# Mutating a minibinder against a DUF1259 protein

The target was a bacterial DUF1259 domain-containing protein, possibly a single domain of it.

Target sequence: MCFGRSVKMGDVILGGDMGVNTWAAFAGTNENAIIDGDFAVLENELQSVLKALRKGDINIVAIHQHMTLEHPRMIFLHYWGRGNAKNLANTVKEALKLTK

Starting binder: QVIFSDDPAELRRLVREEARKRGVALAPALDELLPEGVPVFIQPPSPNPDETLRAYFRRLRRENPEVFERAGRERRPVLVLVSGPEPSPAHIAQ

Folding the sequences together gives this model.
Amino acid sequence: MCFGRSVKMGDVILGGDMGVNTWAAFAGTNENAIIDGDFAVLENELQSVLKALRKGDINIVAIHQHMTLEHPRMIFLHYWGRGNAKNLANTVKEALKLTK
Amino acid sequence: QVIFSDDPAELRRLVREEARKRGVALAPALDELLPEGVPVFIQPPSPNPDETLRAYFRRLRRENPEVFERAGRERRPVLVLVSGPEPSPAHIAQ
């Protein structure tokens, strides 16, 4: 299971400090939490990650690229959700398993 | 405060200790999101009531470029836990 990513644009490597991040932020309590975050996914991971997030009632806010001419192609999903913290965390964990 | 450890048992222990000290009441199930070496930021609520979780994350990245560069290079996600008993309206996604 791989959570972090980087991409190449020519001979430049763009990584987590330059916005290539998978991340999750949690606020609230165990019973009433909010999650907000991004998945950085390969194109062939996109649909399965989306399905996993929606199965757990996490909202998809945006699907877009941050750059062009990158290798590998990297797609960013903005997501958020509200609910029980354990359920939110388990949903993200299942989605993470679908990334390489 | 950032916690970044290559030992999964140490990482979970330190995160739980710091979360307890700061009043972060998130479930132990979050331990399963902490694979080896995941940087974890445990933060107070933003002093700016209008700062969303996403804006807070961007500020943490701007302020800690070395941590985020390492996480990206080592292919690790970043986890942020914000202390406090209730989400504020500003935490709701924009």

All structures and outcomes below came from computational prediction, and no binding was measured.

## Design 1: p.Ala25Gln/p.Phe68Tyr

The starting binder served as the first reference. Its loop residue Ala25 made a backbone hydrogen bond to target Asn30, while Phe68, in helix 4, grazed target Gly16, Asp17 and Asn21.

The design ranked far lower and had no reliable pose. Both side chains had become larger and more polar, and either could have been responsible.

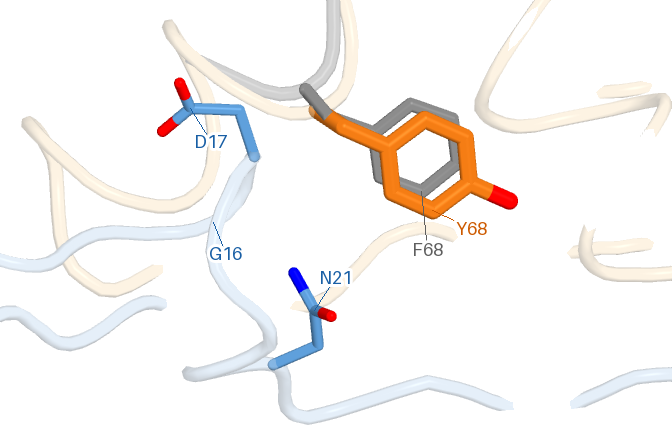
The p.Phe68Tyr mutation is overlaid on the reference pose near target Gly16, Asp17 and Asn21, with the old side chain gray, the new one orange and target residues blue. The close-ups each come from a single predicted structure, whose polar contacts are dashed; the text goes by what most predictions agree on, which may be fewer bonds.

## Design 2: p.Arg54Ile/p.Ala93Val

Binder Arg54, in helix 3, formed salt bridges with target Asp36 and Asp38, hydrogen-bonded to His78 and the Gly37 backbone, and packed against Trp23 and His78. Binder Ala93, in a loop, had no stable contact.

This pair was greatly inferior by the score, and the model could not place it with confidence. Isoleucine offers neither charge nor side-chain hydrogen bonds, so losing Arg54 was the likelier cause, although it was not tested alone.

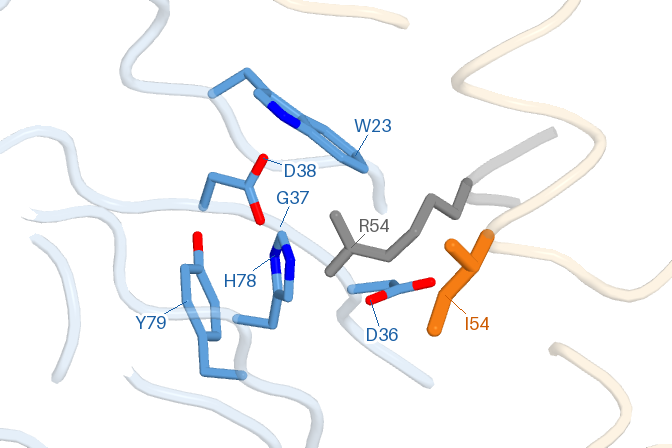
The p.Arg54Ile mutation is overlaid on the reference pose beside target Trp23, Asp36, Asp38 and His78.

## Design 3: p.Val80Ala/p.Pro87Val

Binder Val80, in strand 2, shared backbone hydrogen bonds with target Ala24 and Phe26 and packed against Ala25. Loop residue Pro87 rested on target Gly28 and Ile34.

The variant ranked lower, with an uncertain pose. Alanine favors strands less than valine does, and replacing proline frees a loop, so either mutation may have loosened the interface.

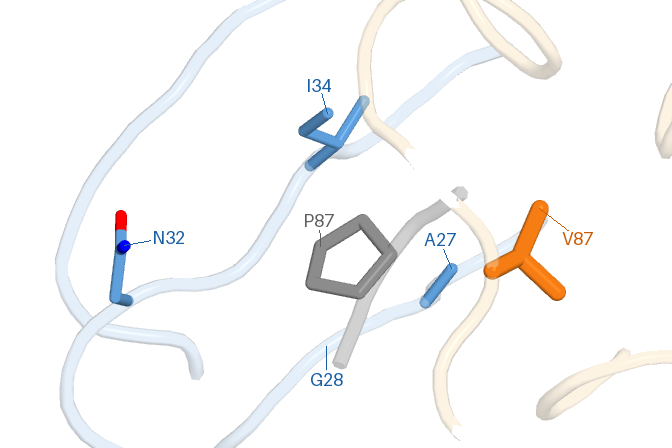
Binder p.Pro87Val is shown with target Ala27, Gly28, Asn32 and Ile34.

## Design 4: p.Glu36Tyr

Binder Glu36, in helix 2, had no consistent contact with the target.

The ranking was essentially unchanged, and the reference stayed. Tyrosine reached target Met1, Phe3 and Lys93, while binder Leu53 and His91 picked up target Ile34. The extra contacts brought no clear benefit.

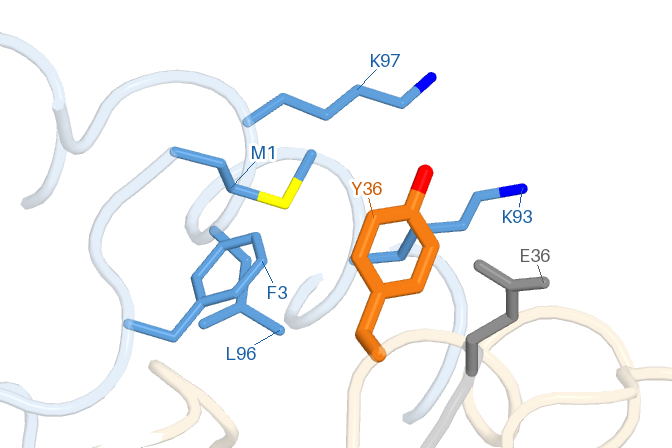
Binder p.Glu36Tyr appears near target Met1, Phe3 and Lys93, with the old binder overlaid on the new pose.

## Design 5: p.Glu69Pro/p.Val78Met

In helix 4, binder Glu69 lay against target Asp17. In strand 2, Val78 paired through its backbone with target Thr22 and Ala24.

By the score the design was inferior, and no dependable pose emerged. Proline may have disturbed the helix, or methionine may have supported the strand less well than β-branched valine.

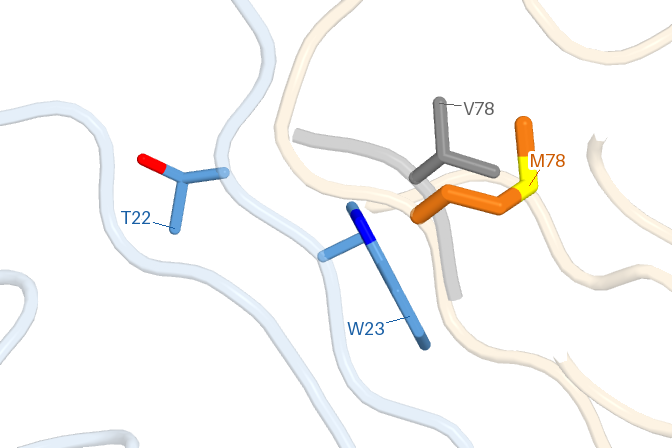
Binder p.Val78Met is shown beside target Thr22 and Trp23.

## Design 6: p.Phe57Glu/p.Val80Ile

Binder Phe57, in helix 3, packed against target Asn21 and Trp23. Val80 was paired with target Ala24 and Phe26 and touched Ala25.

This design ranked far higher and became the reference, carrying both mutations forward. Glu57 kept only the Trp23 contact, and Ile80 preserved all of valine's. Nearby, binder Arg61 gained a hydrogen bond to the target Gly16 backbone, and Phe68 gained packing on Gly16 and a backbone hydrogen bond to Asn21.

Glutamate may have helped organize Arg61, one helical turn away, while isoleucine added bulk without giving up β-branching. This comparison alone could not divide the credit.

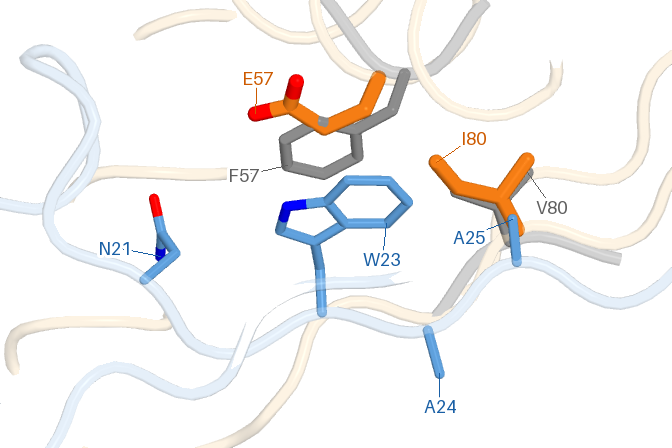
Binder p.Phe57Glu/p.Val80Ile is shown with target Asn21, Trp23, Ala24 and Ala25.

## Design 7: p.Glu36Tyr

The helix 2 mutation was repeated on the new reference, where Glu36 still lacked a stable target contact.

Here it ranked lower. Tyrosine now lay against target Leu96, and binder Leu53 gained Ile34. These contacts did not explain the decline, but the comparison with design 4 showed that a mutation's effect can depend on its background.

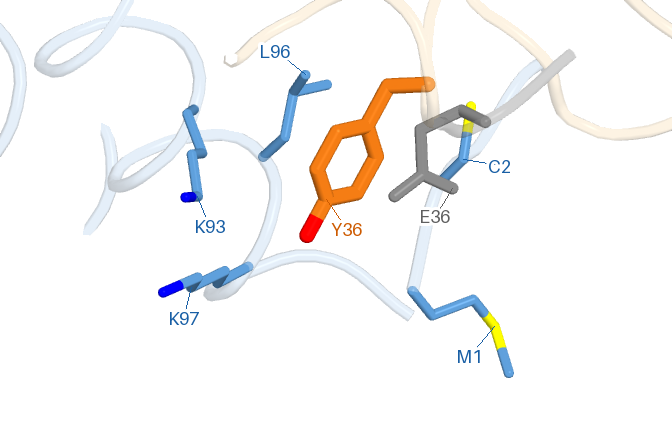
Binder p.Glu36Tyr is shown near target Met1, Lys93 and Leu96.

## Design 8: p.Val2Ala

Binder Val2, in the N-terminal loop, made no lasting contact with the target.

The mutant was superior by the score and replaced the reference. Ala2 was also off the interface. Binder Leu53 gained target Ile34, while hydrogen bonds were lost from binder Ala25 to target Asn30 and from Arg61 to target Gly16 and Asn21. The contacts offered no clear explanation, and an indirect effect on the binder's fold was possible.

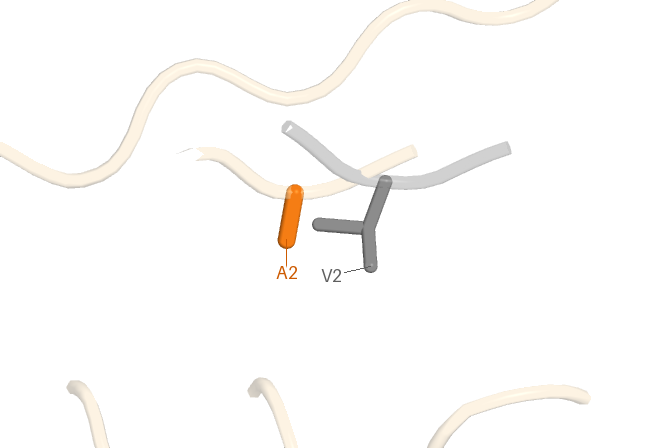
Binder p.Val2Ala is shown with no target residue close enough to draw.

## Design 9: p.Arg75Ile

Binder Arg75, in the loop before strand 2, only brushed target Phe3 and Gly4.

The design ranked much lower, without a trustworthy pose. So light a contact hardly accounted for this, but the loop may have needed a flexible, charged side chain.

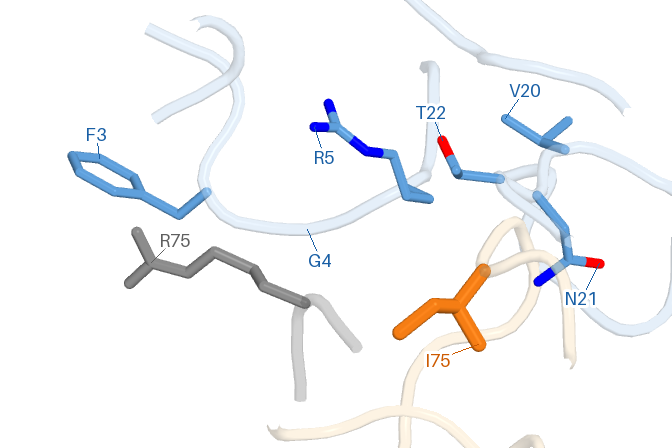
The p.Arg75Ile mutation is overlaid on the reference pose near target Phe3, Gly4 and Arg5.

## Design 10: p.Arg61Tyr

From helix 3, binder Arg61 packed against target Asp17 and Gly19.

Tyrosine proved far inferior by the score, and the binder's placement became uncertain. A rigid, neutral ring probably suited this acidic target loop less than a flexible, positive side chain.

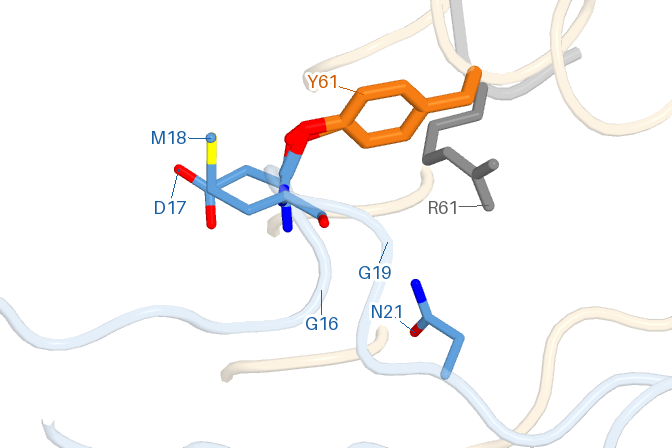
Binder p.Arg61Tyr is shown beside target Gly16, Asp17, Gly19 and Asn21.

## Design 11: p.Glu36Asp/p.Pro65Ala

Binder Glu36 now lightly touched target Lys93 and Leu96, and Pro65, in helix 4, skimmed target Asp17.

Together the mutations ranked far lower. Neither new residue held a contact. Binder Arg54 lost its salt bridge to target Asp36, Arg61 left Asp17 and Leu53 left Ile34, despite some gains elsewhere. Either mutation may have shifted the helices, since aspartate is a poorer helix former than glutamate and proline restrains the backbone.

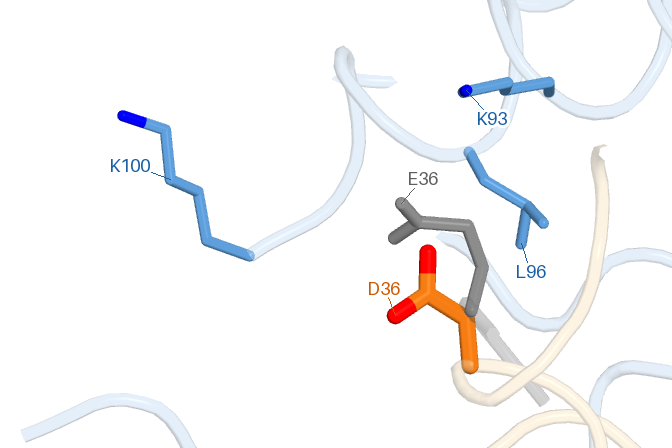
Binder p.Glu36Asp is shown near target Lys93, Leu96 and Lys100.

## Design 12: p.Phe68Leu/p.Pro77Gly

Binder Phe68 rested on target Gly16, while Pro77, just before strand 2, packed against target Thr22 and Leu96.

The result was markedly inferior by the score, with no credible pose. Leucine lacks a flat ring to lay over glycine, and Gly77 removed a side chain while adding flexibility. Either could have mattered.

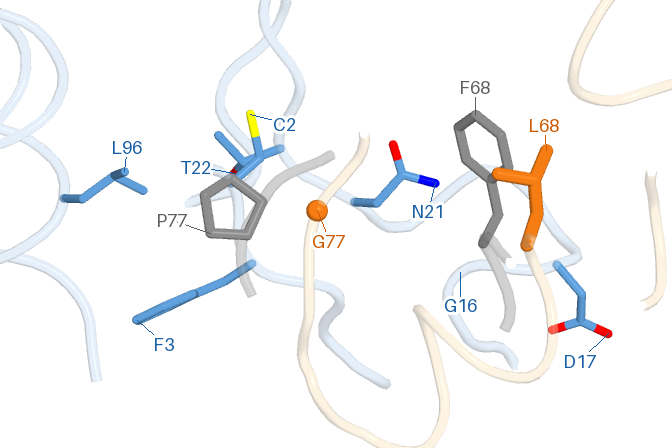
Binder p.Phe68Leu/p.Pro77Gly is shown with target Gly16, Asp17, Thr22 and Leu96.

## Design 13: p.Arg75Phe

The loop residue Arg75, in marginal contact with target Phe3 and Gly4, was changed to an aromatic.

The design ranked far below the reference. Phenylalanine packed against target Gly4, Arg5 and Thr99, and binder Arg54 and Arg61 gained hydrogen bonds. However, Arg61 lost target Asp17, and binder Glu32 lost its backbone hydrogen bond to target Lys93. Together with design 9, this suggested that hydrophobic residues fitted position 75 poorly.

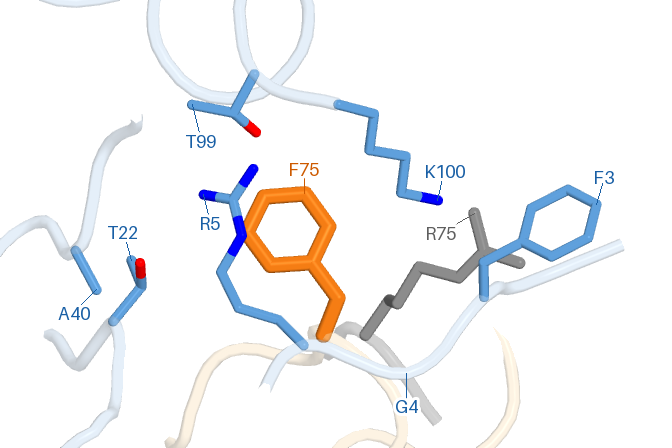
Binder p.Arg75Phe is shown beside target Gly4, Arg5 and Thr99.

## Design 14: p.Pro77Gln

Binder Pro77 sat against target Thr22 and Leu96 at the entrance to strand 2.

The two designs ranked about level, so proline was retained. Glutamine kept both contacts, with mixed gains and losses elsewhere. The proline ring therefore seemed dispensable when another side chain covered the same surface.

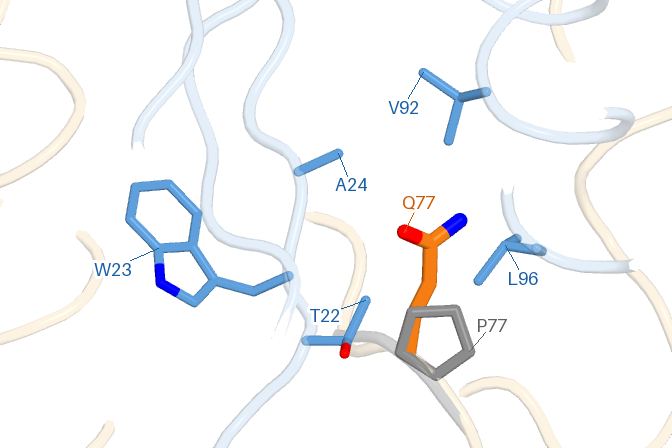
Binder p.Pro77Gln is shown with target Thr22 and Leu96.

## Design 15: p.Arg61Leu

Binder Arg61, which lay against target Asp17 and Gly19, was given an aliphatic replacement.

Leucine was inferior by the score. It touched Asp17 but not Gly19, and losses elsewhere included the salt bridge from binder Arg54 to target Asp36. As with tyrosine, the missing charge and reach were plausible causes.

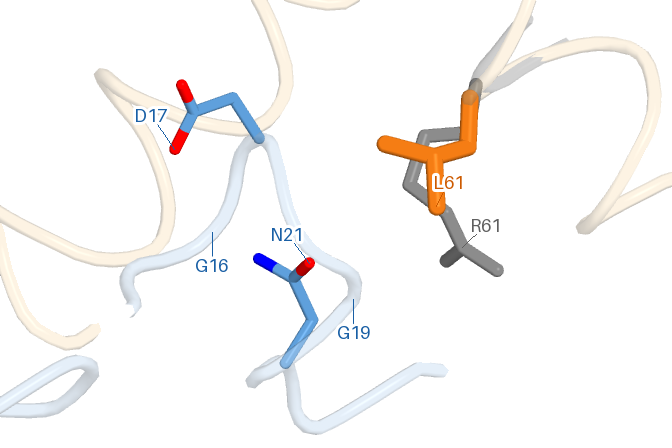
Binder p.Arg61Leu is shown near target Asp17 and Gly19.

## Design 16: p.Val78Glu

In strand 2, binder Val78 made backbone hydrogen bonds with target Thr22 and Ala24.

This mutation ranked much lower and left the pose unresolved. Although those bonds involved only the backbone, a charged, unbranched side chain probably supported the pairing poorly. The methionine in design 5 also lacked β-branching.

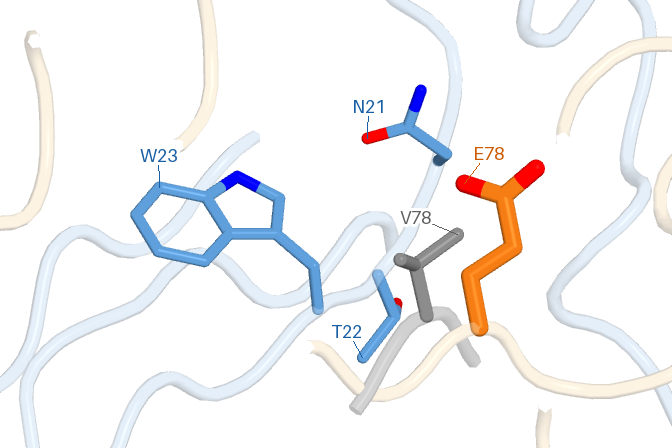
Binder p.Val78Glu is shown beside target Asn21, Thr22 and Trp23.

## Design 17: p.Ala25Val/p.Leu26Ala

Binder Ala25 was by now only just in reach of target Asn30. Leu26, in helix 2, covered target Phe26, Ala27, Gly28 and Thr29.

The pair ranked lower. Both new residues packed only against Thr29, and other contacts shifted in both directions. Losing leucine's cover of target Phe26 was a plausible cause, though valine's part was not isolated.

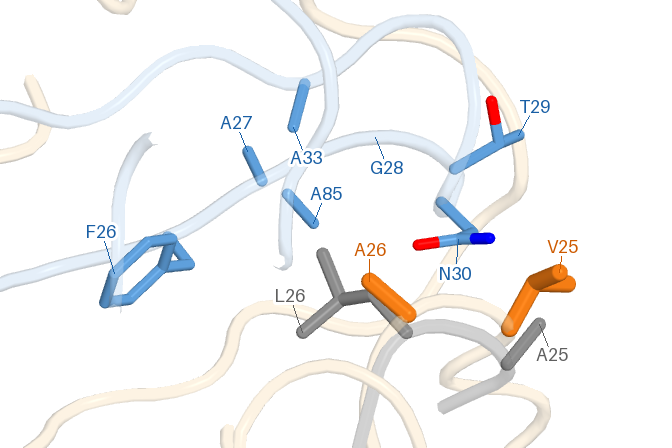
Binder p.Ala25Val/p.Leu26Ala is shown with target Phe26, Gly28, Thr29 and Asn30.

## Design 18: p.Glu57Leu

Binder Glu57, in helix 3, packed against target Trp23.

By the score, leucine was far inferior. It still touched Trp23, and the only loss was between binder Leu53 and target Ile34. So small a contact change suggested that glutamate's charge or polarity mattered more than its packing.

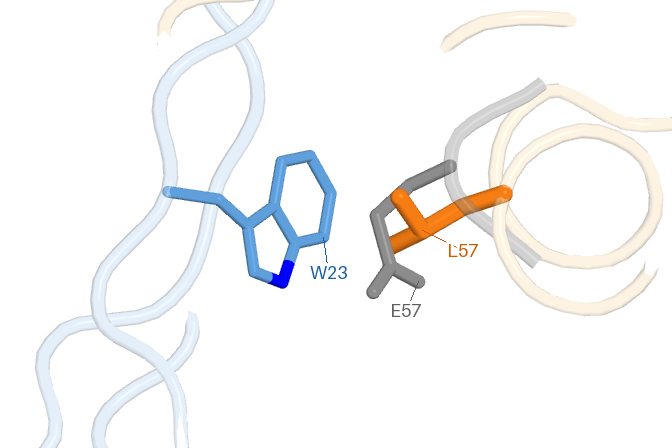
Binder p.Glu57Leu is shown against target Trp23.

## Design 19: p.Glu57Phe

Binder Glu57, the neighbor of target Trp23, was returned to the original phenylalanine, with Ala2 and Ile80 kept.

The reversion ranked far lower. Phenylalanine touched both Asn21 and Trp23, and the binder gained more hydrogen bonds than it lost, so the contacts did not explain the drop. This isolated the value of Glu57 in this background and suggested that it drove much of the gain in design 6.

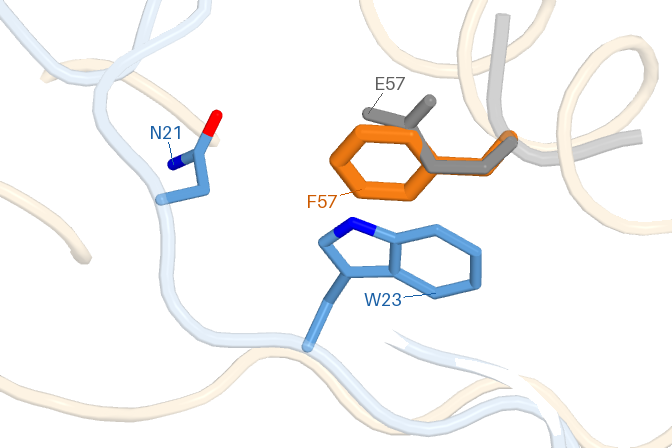
Binder p.Glu57Phe is shown with target Asn21 and Trp23.

## What the predictions favored

The best overall was design 8, carrying p.Val2Ala/p.Phe57Glu/p.Val80Ile. It ranked far higher than the starting binder and had a confidently predicted interface.

Final binder: QAIFSDDPAELRRLVREEARKRGVALAPALDELLPEGVPVFIQPPSPNPDETLRAYERRLRRENPEVFERAGRERRPVLILVSGPEPSPAHIAQ

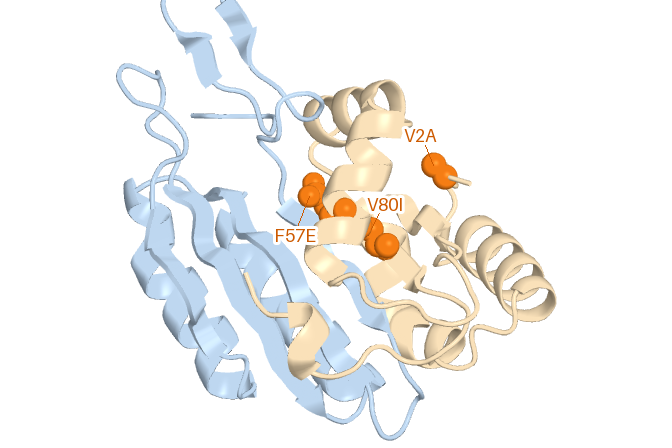
The whole final complex shows the target in pale blue, the binder in pale orange and the side chains that differ from the start as orange spheres.

The predictions favored a binder strand paired with target Thr22, Ala24 and Phe26, using β-branched Val78, Ile80 and Val82. Binder Leu26, Leu30, Leu33 and Leu81 provided hydrophobic cover for target Phe26, while Leu53 and Ile92 covered Ile34. Of these side chains, only Val78 was tested alone.

Helix 3 appeared to need charged residues: Arg54 facing target Asp36 and Asp38, Glu57 beside Trp23, and Arg61 near Asp17. Away from the interface, alanine was preferred to valine at binder position 2, and position 77 accepted proline or glutamine.

The changes to avoid were hydrophobic or aromatic replacements at binder positions 57, 61 and 75, and glutamate at 78. Tyrosine at 36 offered no advantage, and additional contacts alone were a poor guide to predicted binding.